Swapping residues in a nanobody against a dual specificity protein phosphatase

The target is a dual specificity protein phosphatase from Cyprinodontoidei.

Target sequence: MPRGLGSMASPEVQAGSYETPTASELHRLMWTKKGGNNRMDEVYPRIYIGDMYAAKDKRTLQAHHITHVLNAADGKYNVNTGPSFYRDTAITYYGVEAFDMPSFDLSPFFRPAANFIKNALSLPTGKVFVHCAMGLSRSSTLVLAYLMIHENMTLVDAIKAVSANRNVSPNEGFLEQLRRLDTKLHCH

Starting nanobody, numbered sequentially along the chain: QWQLVESGGGLVQAGGSLRLSCTASGFTFRLLHMAWYRQTAGNEREWVAFITRSGGTDYAKSVKGRFTISRDNAKNTVYLQMNSLKPEDTAVYYCATNVFDPSLGWYRRYWGQGTPVTVSS

Predicted complex (target, then binder):
């Protein structure tokens, strides 16, 4: 069996010729429907992506043992929760006030959000729920950035991992920002 | 409601050319990414070409440089221009699209009925 059985079949390290895919190639990769569309889905061990309805459903978050919430749509004109919404829980909250449009620059938040996720997962019981309004664009972009930064995945491998479990669709601007990150990390 | 109809298939000699068309109806075509696939007997459908709603393209290695996908949003039509055809291009060609369904929160895949292409030696 090709899962951690002393022989990893994954080609994470490509023989000196990896190039960041074009936007068209990325659109095609995410275009295949293999993932879920639940209010929240586990897309990587102990990392969940979901929508605002799951974010506000504390009973469901507690049933999944979520310890950390990253709100990629923080703010009163977005999904207005915050630390006070979760104060009656043990959930650790981090908010990013991002807007789902191609002109919004999400990239300054890539490392802070990725560090929040990494810190959550450093705890043996840590589970992180990353959401926006629909769980398709802003939240998936931040999770992809985490996988690239802290799991050393190429953008292609990160997209394949997430898309296998949840249908996601970062907007065109976010895809370009992820492409720039990919080039910086893997194509020096 | 959503419907994709391919046309333009037929018999052609190796080295020849053929142009496939796929007309979409029932939704807003300009917002769709479109793709061509092909299928030989006993095999899964194989991706051939892809075009984004803004016109960016991508091709399978086996057809790059020989096939060109294009779109005409005024006619709700995507095309596959196939040049330098080889016998191994013989297949049933399908167009496909995914349409996001906000009520389901996911994409639904639609296929045409297919148009057969035979490339003879």
């Amino acid at each position: 069996m090709p899962r951690g059985l002393g022989s990893m079949a994954s080609p994470e390290v490509q023989a000196g010729s990896y190039e960041t895919p074009t936007a068209s190639e990325l659109h095609r990769l995410m275009w295949t429907k293999k993932g879920g569309n639940n209010r929240m889905d586990e897309v990587y061990p102990r990392i969940y992506i979901g929508d605002m309805y799951a974010a506000k459903d504390k009973r469901t978050l507690q049933a999944h043992h979520i310890t950390h919430v990253l709100n990629a749509a923080d703010g009163k004109y977005n999904v207005n929760t915050g630390p006070s919404f979760y104060r009656d829980t043990a959930i650790t909250y981090y908010g990013v006030e991002a807007f789902d449009m191609p002109s919004f620059d999400l990239s300054p938040f890539f490392r802070p959000a990725a560090n929040f996720i990494k810190n959550a997962l450093s705890l043996p019981t840590g589970k992180v729920f990353v959401h926006c309004a629909m769980g398709l664009s802003r939240s998936s972009t931040l999770v992809l950035a985490y996988l690239m930064i802290h799991e050393n995945m190429t953008l292609v491998d990160a997209i394949k991992a997430v898309s296998a479990n949840r249908n996601v669709s970062p907007n065109e601007g976010f895809l370009e920002q992820l492409r720039r990150l990919d080039t910086k990390l893997h194509c020096h | 409601q959503w419907q994709l109809v391919e046309s333009g298939g037929g018999l052609v000699q190796a080295g020849g050319s053929l142009r496939l068309s796929c007309t979409a109806s029932g939704f807003t075509f300009r917002l769709l990414h479109m793709a061509w696939y092909r299928q030989t007997a006993g095999n899964e459908r194989e991706w051939v070409a892809f075009i984004t709603r803004s016109g960016g393209t991508d091709y399978a290695k086996s057809v790059k440089g020989r096939f060109t996908i294009s779109r005409d949003n005024a006619k709700n039509t995507v095309y596959l221009q196939m040049n330098s055809l080889k016998p191994e291009d013989t297949a049933v060609y399908y167009c496909a699209t995914n349409v996001f369904d906000p009520s389901l929160g996911w994409y639904r895949r639609y296929w045409g009925q297919g148009t057969p292409v035979t490339v003879s030696s």

Every structure and binding effect described here is a computational prediction, not a measurement.

1. On the matter of N98R, predicted binding suffers. In the starting nanobody, N98 of CDR3 lies against the target's W31 and hydrogen-bonds to its backbone. With arginine there, no reliable binding pose emerges. My inference is that a long, positive side chain is hard to accommodate with its neighbours unchanged. The starting sequence remains the current lead.

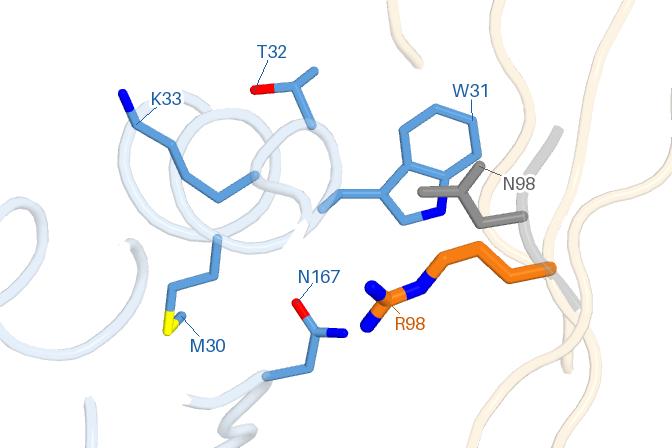
N98R beside target W31, T32 and K33, with the old side chain gray, the new one orange and target residues blue. Dashes in these pictures mark polar contacts in a single prediction; the text counts only contacts that most of the models share.

2. Y107L is worth a look, because it doesn't move predicted binding appreciably. Y107 in CDR3 has no consistent partner, whereas leucine rests against target N167. The binder's framework Y37 also meets target W31, but its L104 loses a backbone hydrogen bond to target N37. These changes may roughly cancel, and the swap is not kept.

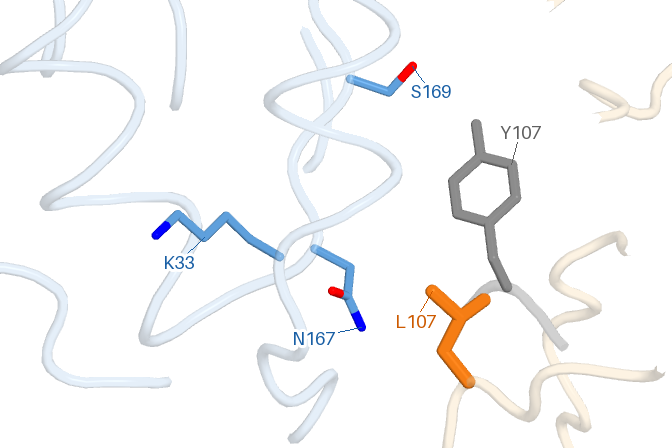
Y107L with target K33, N167 and S169.

3. H33Q+D58R+Y107L: predicted binding deteriorates sharply versus the current lead. In the lead, H33 of CDR1 sits against target H27 and W31, while D58 of CDR2 forms a salt bridge with target R28, despite lying near the target's acidic E25. This design cannot be placed with confidence. Arginine at 58 would turn that bridge into repulsion, though H33Q could also be responsible.

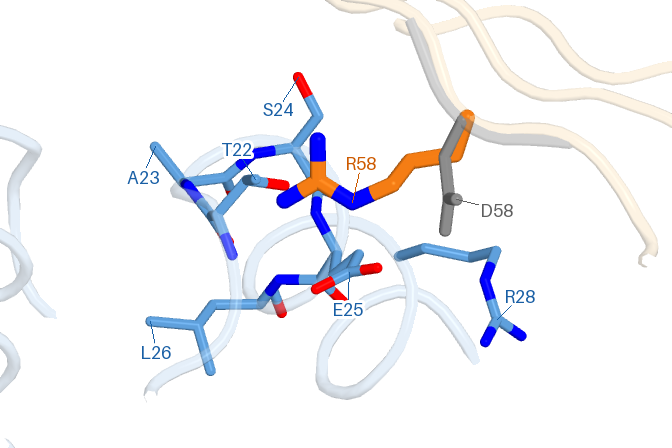
D58R laid onto the lead's pose, near target S24, E25 and R28.

4. The way I see it, H33L+A96L+F100M is a large loss for predicted binding. Leucine replaces the histidine ring that meets target H27 and W31. In CDR3, A96 only grazes that tryptophan and F100 has no regular contact. Without a trustworthy new pose, I can only suggest lost ring packing or crowding around position 96.

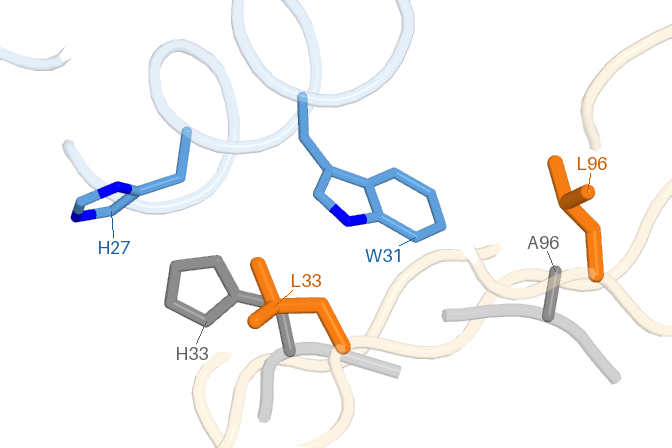
H33L and A96L with target H27 and W31.

5. On the matter of H33D, modelled binding suffers badly. The binder's ring against target H27 and W31 gives way to a short, negative side chain, and the complex is no longer well defined. Burying a carboxylate without a compensating charge is generally costly, which may be the trouble here.

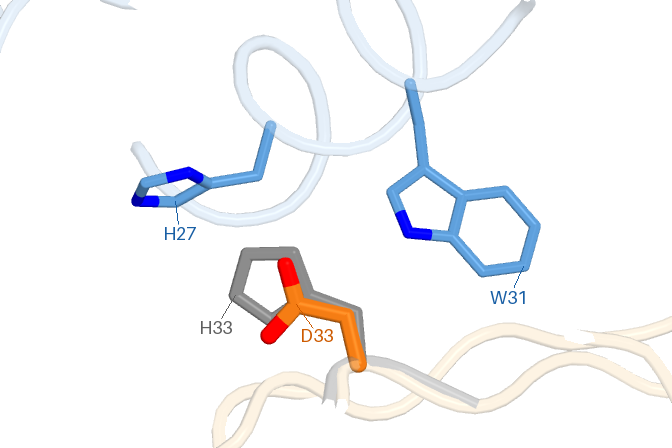
H33D laid onto the lead's pose, beside target H27 and W31.

6. Y107Q+R108N+R109V is worth a look, because it greatly impairs predicted binding. Of these CDR3 residues, only R109 has a steady contact in the current lead, lying against target W31. The design has no dependable pose. Valine may be too short to cover the tryptophan, but the three swaps cannot be judged separately.

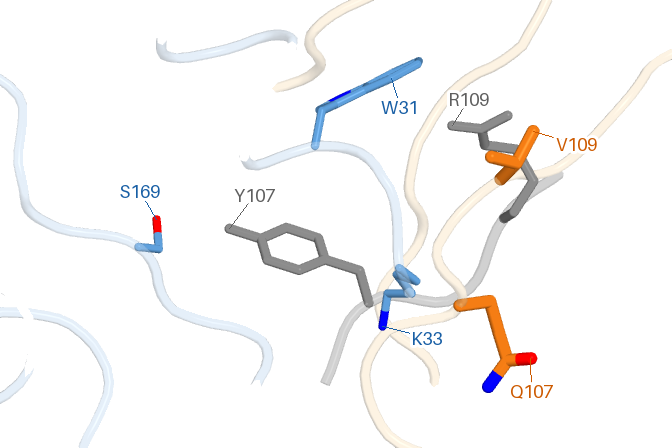
Y107Q and R109V laid onto the lead's pose, with target W31, K33 and S169.

7. M34W+N98D+Y107E: computed binding deteriorates steeply versus the current lead. Aspartate at 98 lacks the amide that can donate a hydrogen bond to the backbone of target W31. M34 in CDR1 hardly reaches the target, so a tryptophan there may instead disturb the nanobody's own packing. No convincing complex is available to check either idea, or the effect of charge at 107.

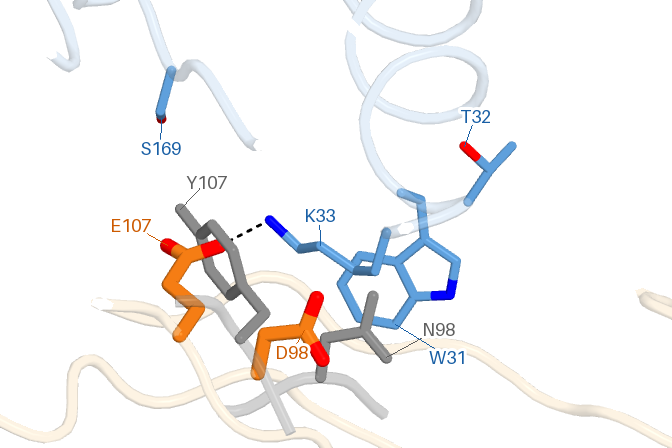
N98D and Y107E with target W31, T32, K33 and S169.

8. The way I see it, G56Y+G105I+Y107R is a heavy loss for predicted binding. G56 in CDR2 just brushes target S24, G105 in CDR3 brushes target N37, and Y107 has no stable contact. After the swaps, the placement is uncertain. Glycine permits tight turns, so bulky replacements could distort either loop.

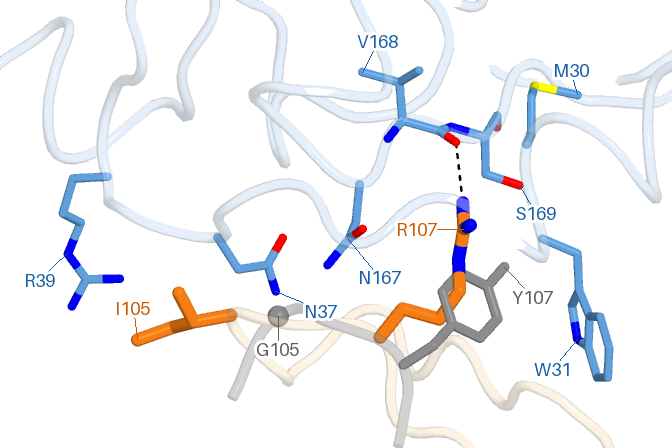
Y107R and G105I with target W31, N37, N167 and V168.

9. On the matter of D58Y+W106Y+Y107R, predicted binding suffers severely. Tyrosine at 58 cannot make the salt bridge to target R28, while the lead's W106 in CDR3 only skims target K33 and N167. No credible pose results. Both designs that replace D58 fare poorly, which suggests the bridge matters, although neither isolates it.

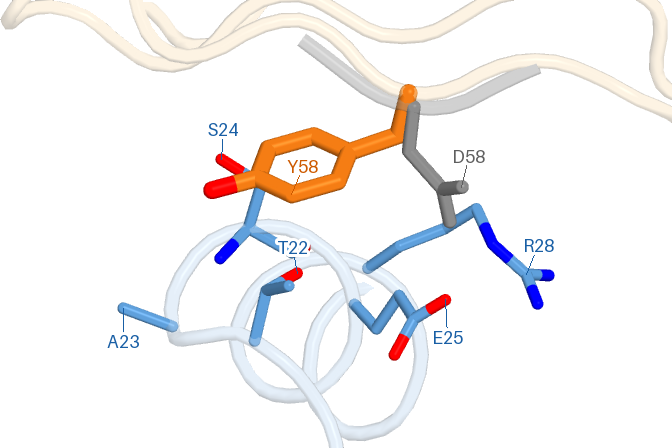
D58Y laid onto the lead's pose, near target S24, E25 and R28.

10. F50I+G56R+L104I is worth a look, because it strongly impairs modelled binding. F50 in CDR2 spans target H27, R28 and W31, G56 lies at the edge of the interface, and L104 bonds through its backbone to target N37. The new contacts cannot be read reliably. Losing the broad aromatic face is my main suspect, but either other swap could contribute.

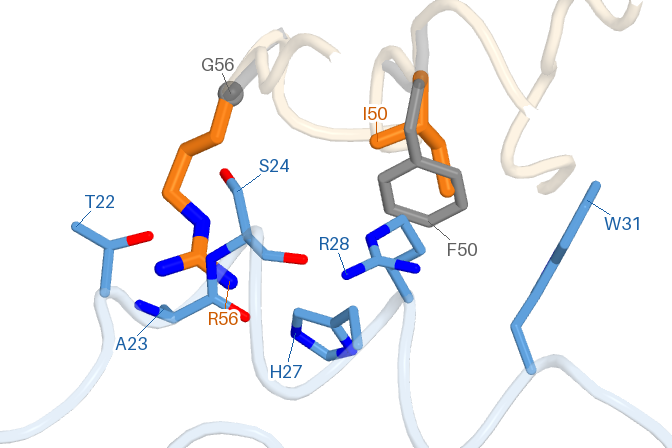
F50I and G56R laid onto the lead's pose, with target S24, H27, R28 and W31.

11. H33D+N98R+Y107L: predicted binding improves greatly over the current lead. D33 hydrogen-bonds to target H27 and still touches W31. R98 keeps the asparagine's packing and hydrogen bond with target W31, while L107 meets target N167 and makes a backbone hydrogen bond to N37. The binder's R109 gains bonds to the backbone of target W31 and K33, and its framework W47 reaches target T32. In exchange, binder T52 and T57 let go of target S24, and L104 loses its bond to target N37. Alone, H33D and N98R each hurt and Y107L is neutral, so the gain belongs to the combination. Plausibly, D33 and R98 balance each other's charge beside the tryptophan. All three swaps carry forward in the new lead.

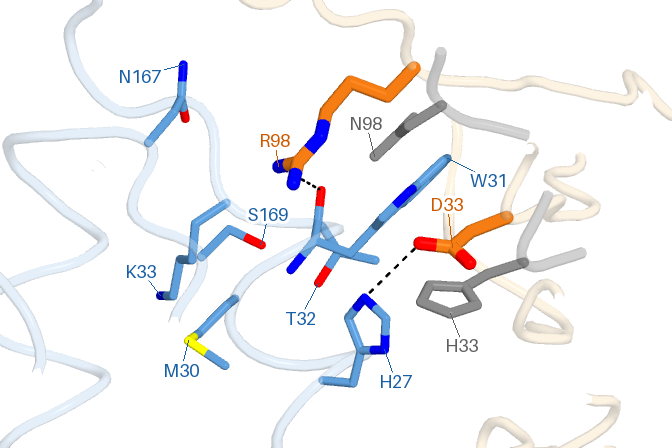
N98R and H33D with target H27, W31, K33 and N167.

12. The way I see it, D33H+R53K+R109E is a major loss for predicted binding. Histidine at 33 still touches target W31 but lacks the hydrogen bond to H27. E109 gives up the arginine's bonds to the backbone of target W31 and K33, and scarcely reaches K34. Position 53 in CDR2 has no steady contact before or after. Binder T57 and R98 pick up hydrogen bonds, while W47 and L107 each lose a contact. Positions 33 and 109 look the likeliest causes, and the current lead stays.

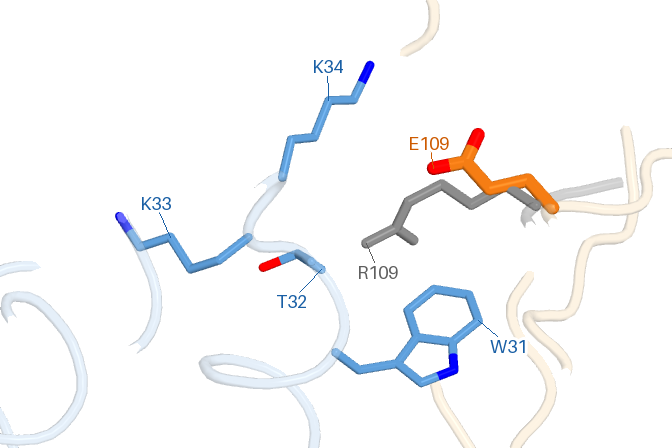
R109E with target W31, T32, K33 and K34.

13. On the matter of W106G, predicted binding improves by a wide margin. In the current lead, this CDR3 tryptophan lies against target N37 and M134, whereas glycine only grazes N37. Yet hydrogen bonds appear elsewhere: binder S54 to target E172, binder R98 to the backbone of target V168, and the backbone of binder L107 to target N167. I infer that less bulk lets the loop settle more closely. W106G joins the lead.

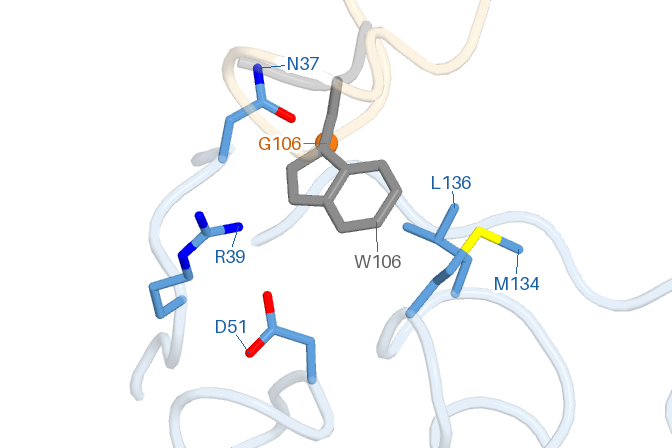
W106G with target N37, M134 and L136.

14. F50Y+T97S+R108F is worth a look, because it severely impairs computed binding. Tyrosine adds a hydroxyl to the ring nestled among target H27, R28 and W31. In CDR3, T97 has only a glancing contact with that tryptophan, and R108 rests on target N37. The design yields no reliable pose. A crowded hydroxyl or the missing arginine could explain it, and none of the swaps is kept.

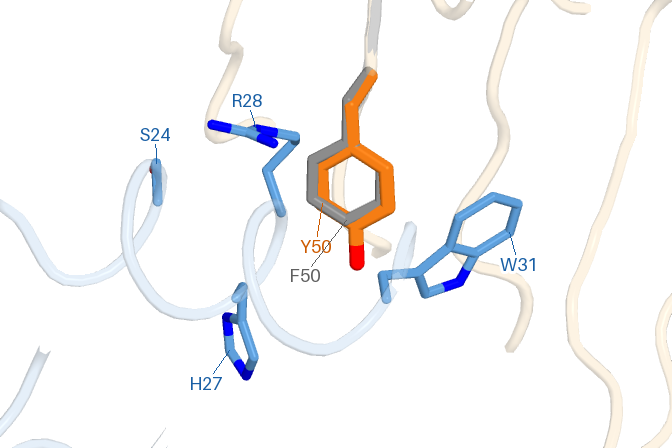
F50Y laid onto the lead's pose, with target H27, R28 and W31.

15. G106A: predicted binding holds about steady versus the current lead. Alanine makes fuller contact with target N37, but binder L107 loses its backbone hydrogen bonds to target N37 and N167 and its packing against V168. The contacts don't fully explain why that costs so little. Either small residue seems acceptable, and glycine stays.

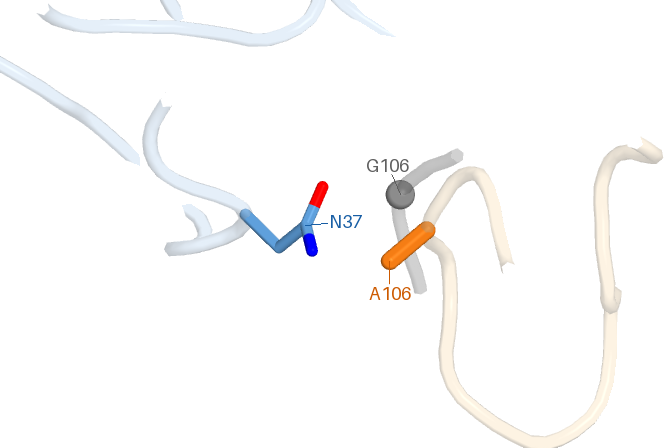
G106A beside target N37.

16. The way I see it, T52D is a loss for predicted binding. T52 in CDR2 leans on target H27, and aspartate keeps that contact while adding a hydrogen bond, so the contacts alone don't account for the drop. Perhaps another carboxylate near the binder's D33 costs more in repulsion and lost hydration than the bond returns. Threonine stays.

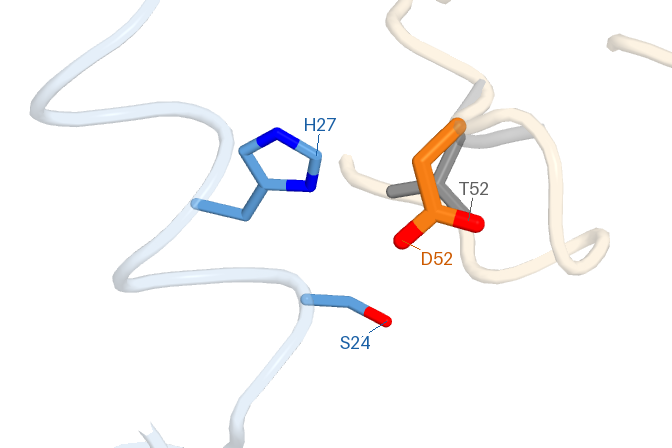
T52D with target S24 and H27.

The best overall is design 13, which carries H33D+N98R+W106G+Y107L. Its interface is confidently modelled, and it is predicted to bind far better than the start.

Final sequence: QWQLVESGGGLVQAGGSLRLSCTASGFTFRLLDMAWYRQTAGNEREWVAFITRSGGTDYAKSVKGRFTISRDNAKNTVYLQMNSLKPEDTAVYYCATRVFDPSLGGLRRYWGQGTPVTVSS

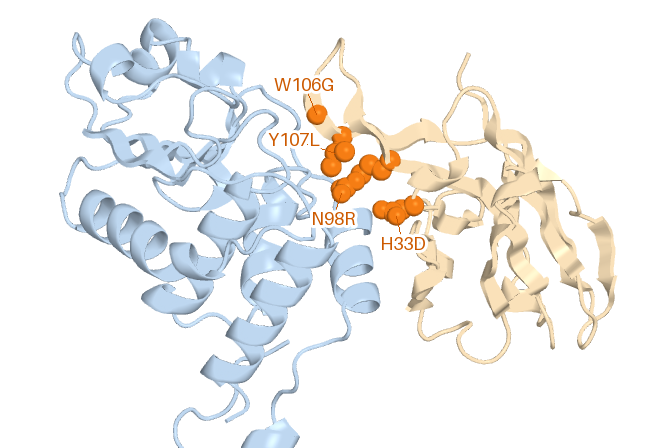
The whole final complex, with the target pale blue, the binder pale orange and the side chains that differ from the start as orange spheres.

The predictions favor a binder that surrounds the target's helical W31, here with D33, A35, Y37, F50, R98 and R109. Along the same helix, binder W47 and F50 supply aromatic surface against target R28, acidic D58 pairs with that arginine, and neutral T52 meets target H27. Aspartate at 33 and arginine at 98 are favored together, in the company of L107.

Toward the target's loops, the models favor a small residue at binder position 106 and a leucine at 107 that lies against target L136, N167 and V168. Binder F100 adds hydrophobic contact with target M134 and L136, the arginines at 98 and 109 hydrogen-bond to the target's backbone, and the binder's small, polar S54 bonds to target E172 on a helix.

The predictions argue against introducing D33 or R98 alone, or adding an acid at 52. They also lean against replacing binder F50, D58 or R109 and against bulk at G56 or G105, although that evidence comes only from designs with several swaps at once.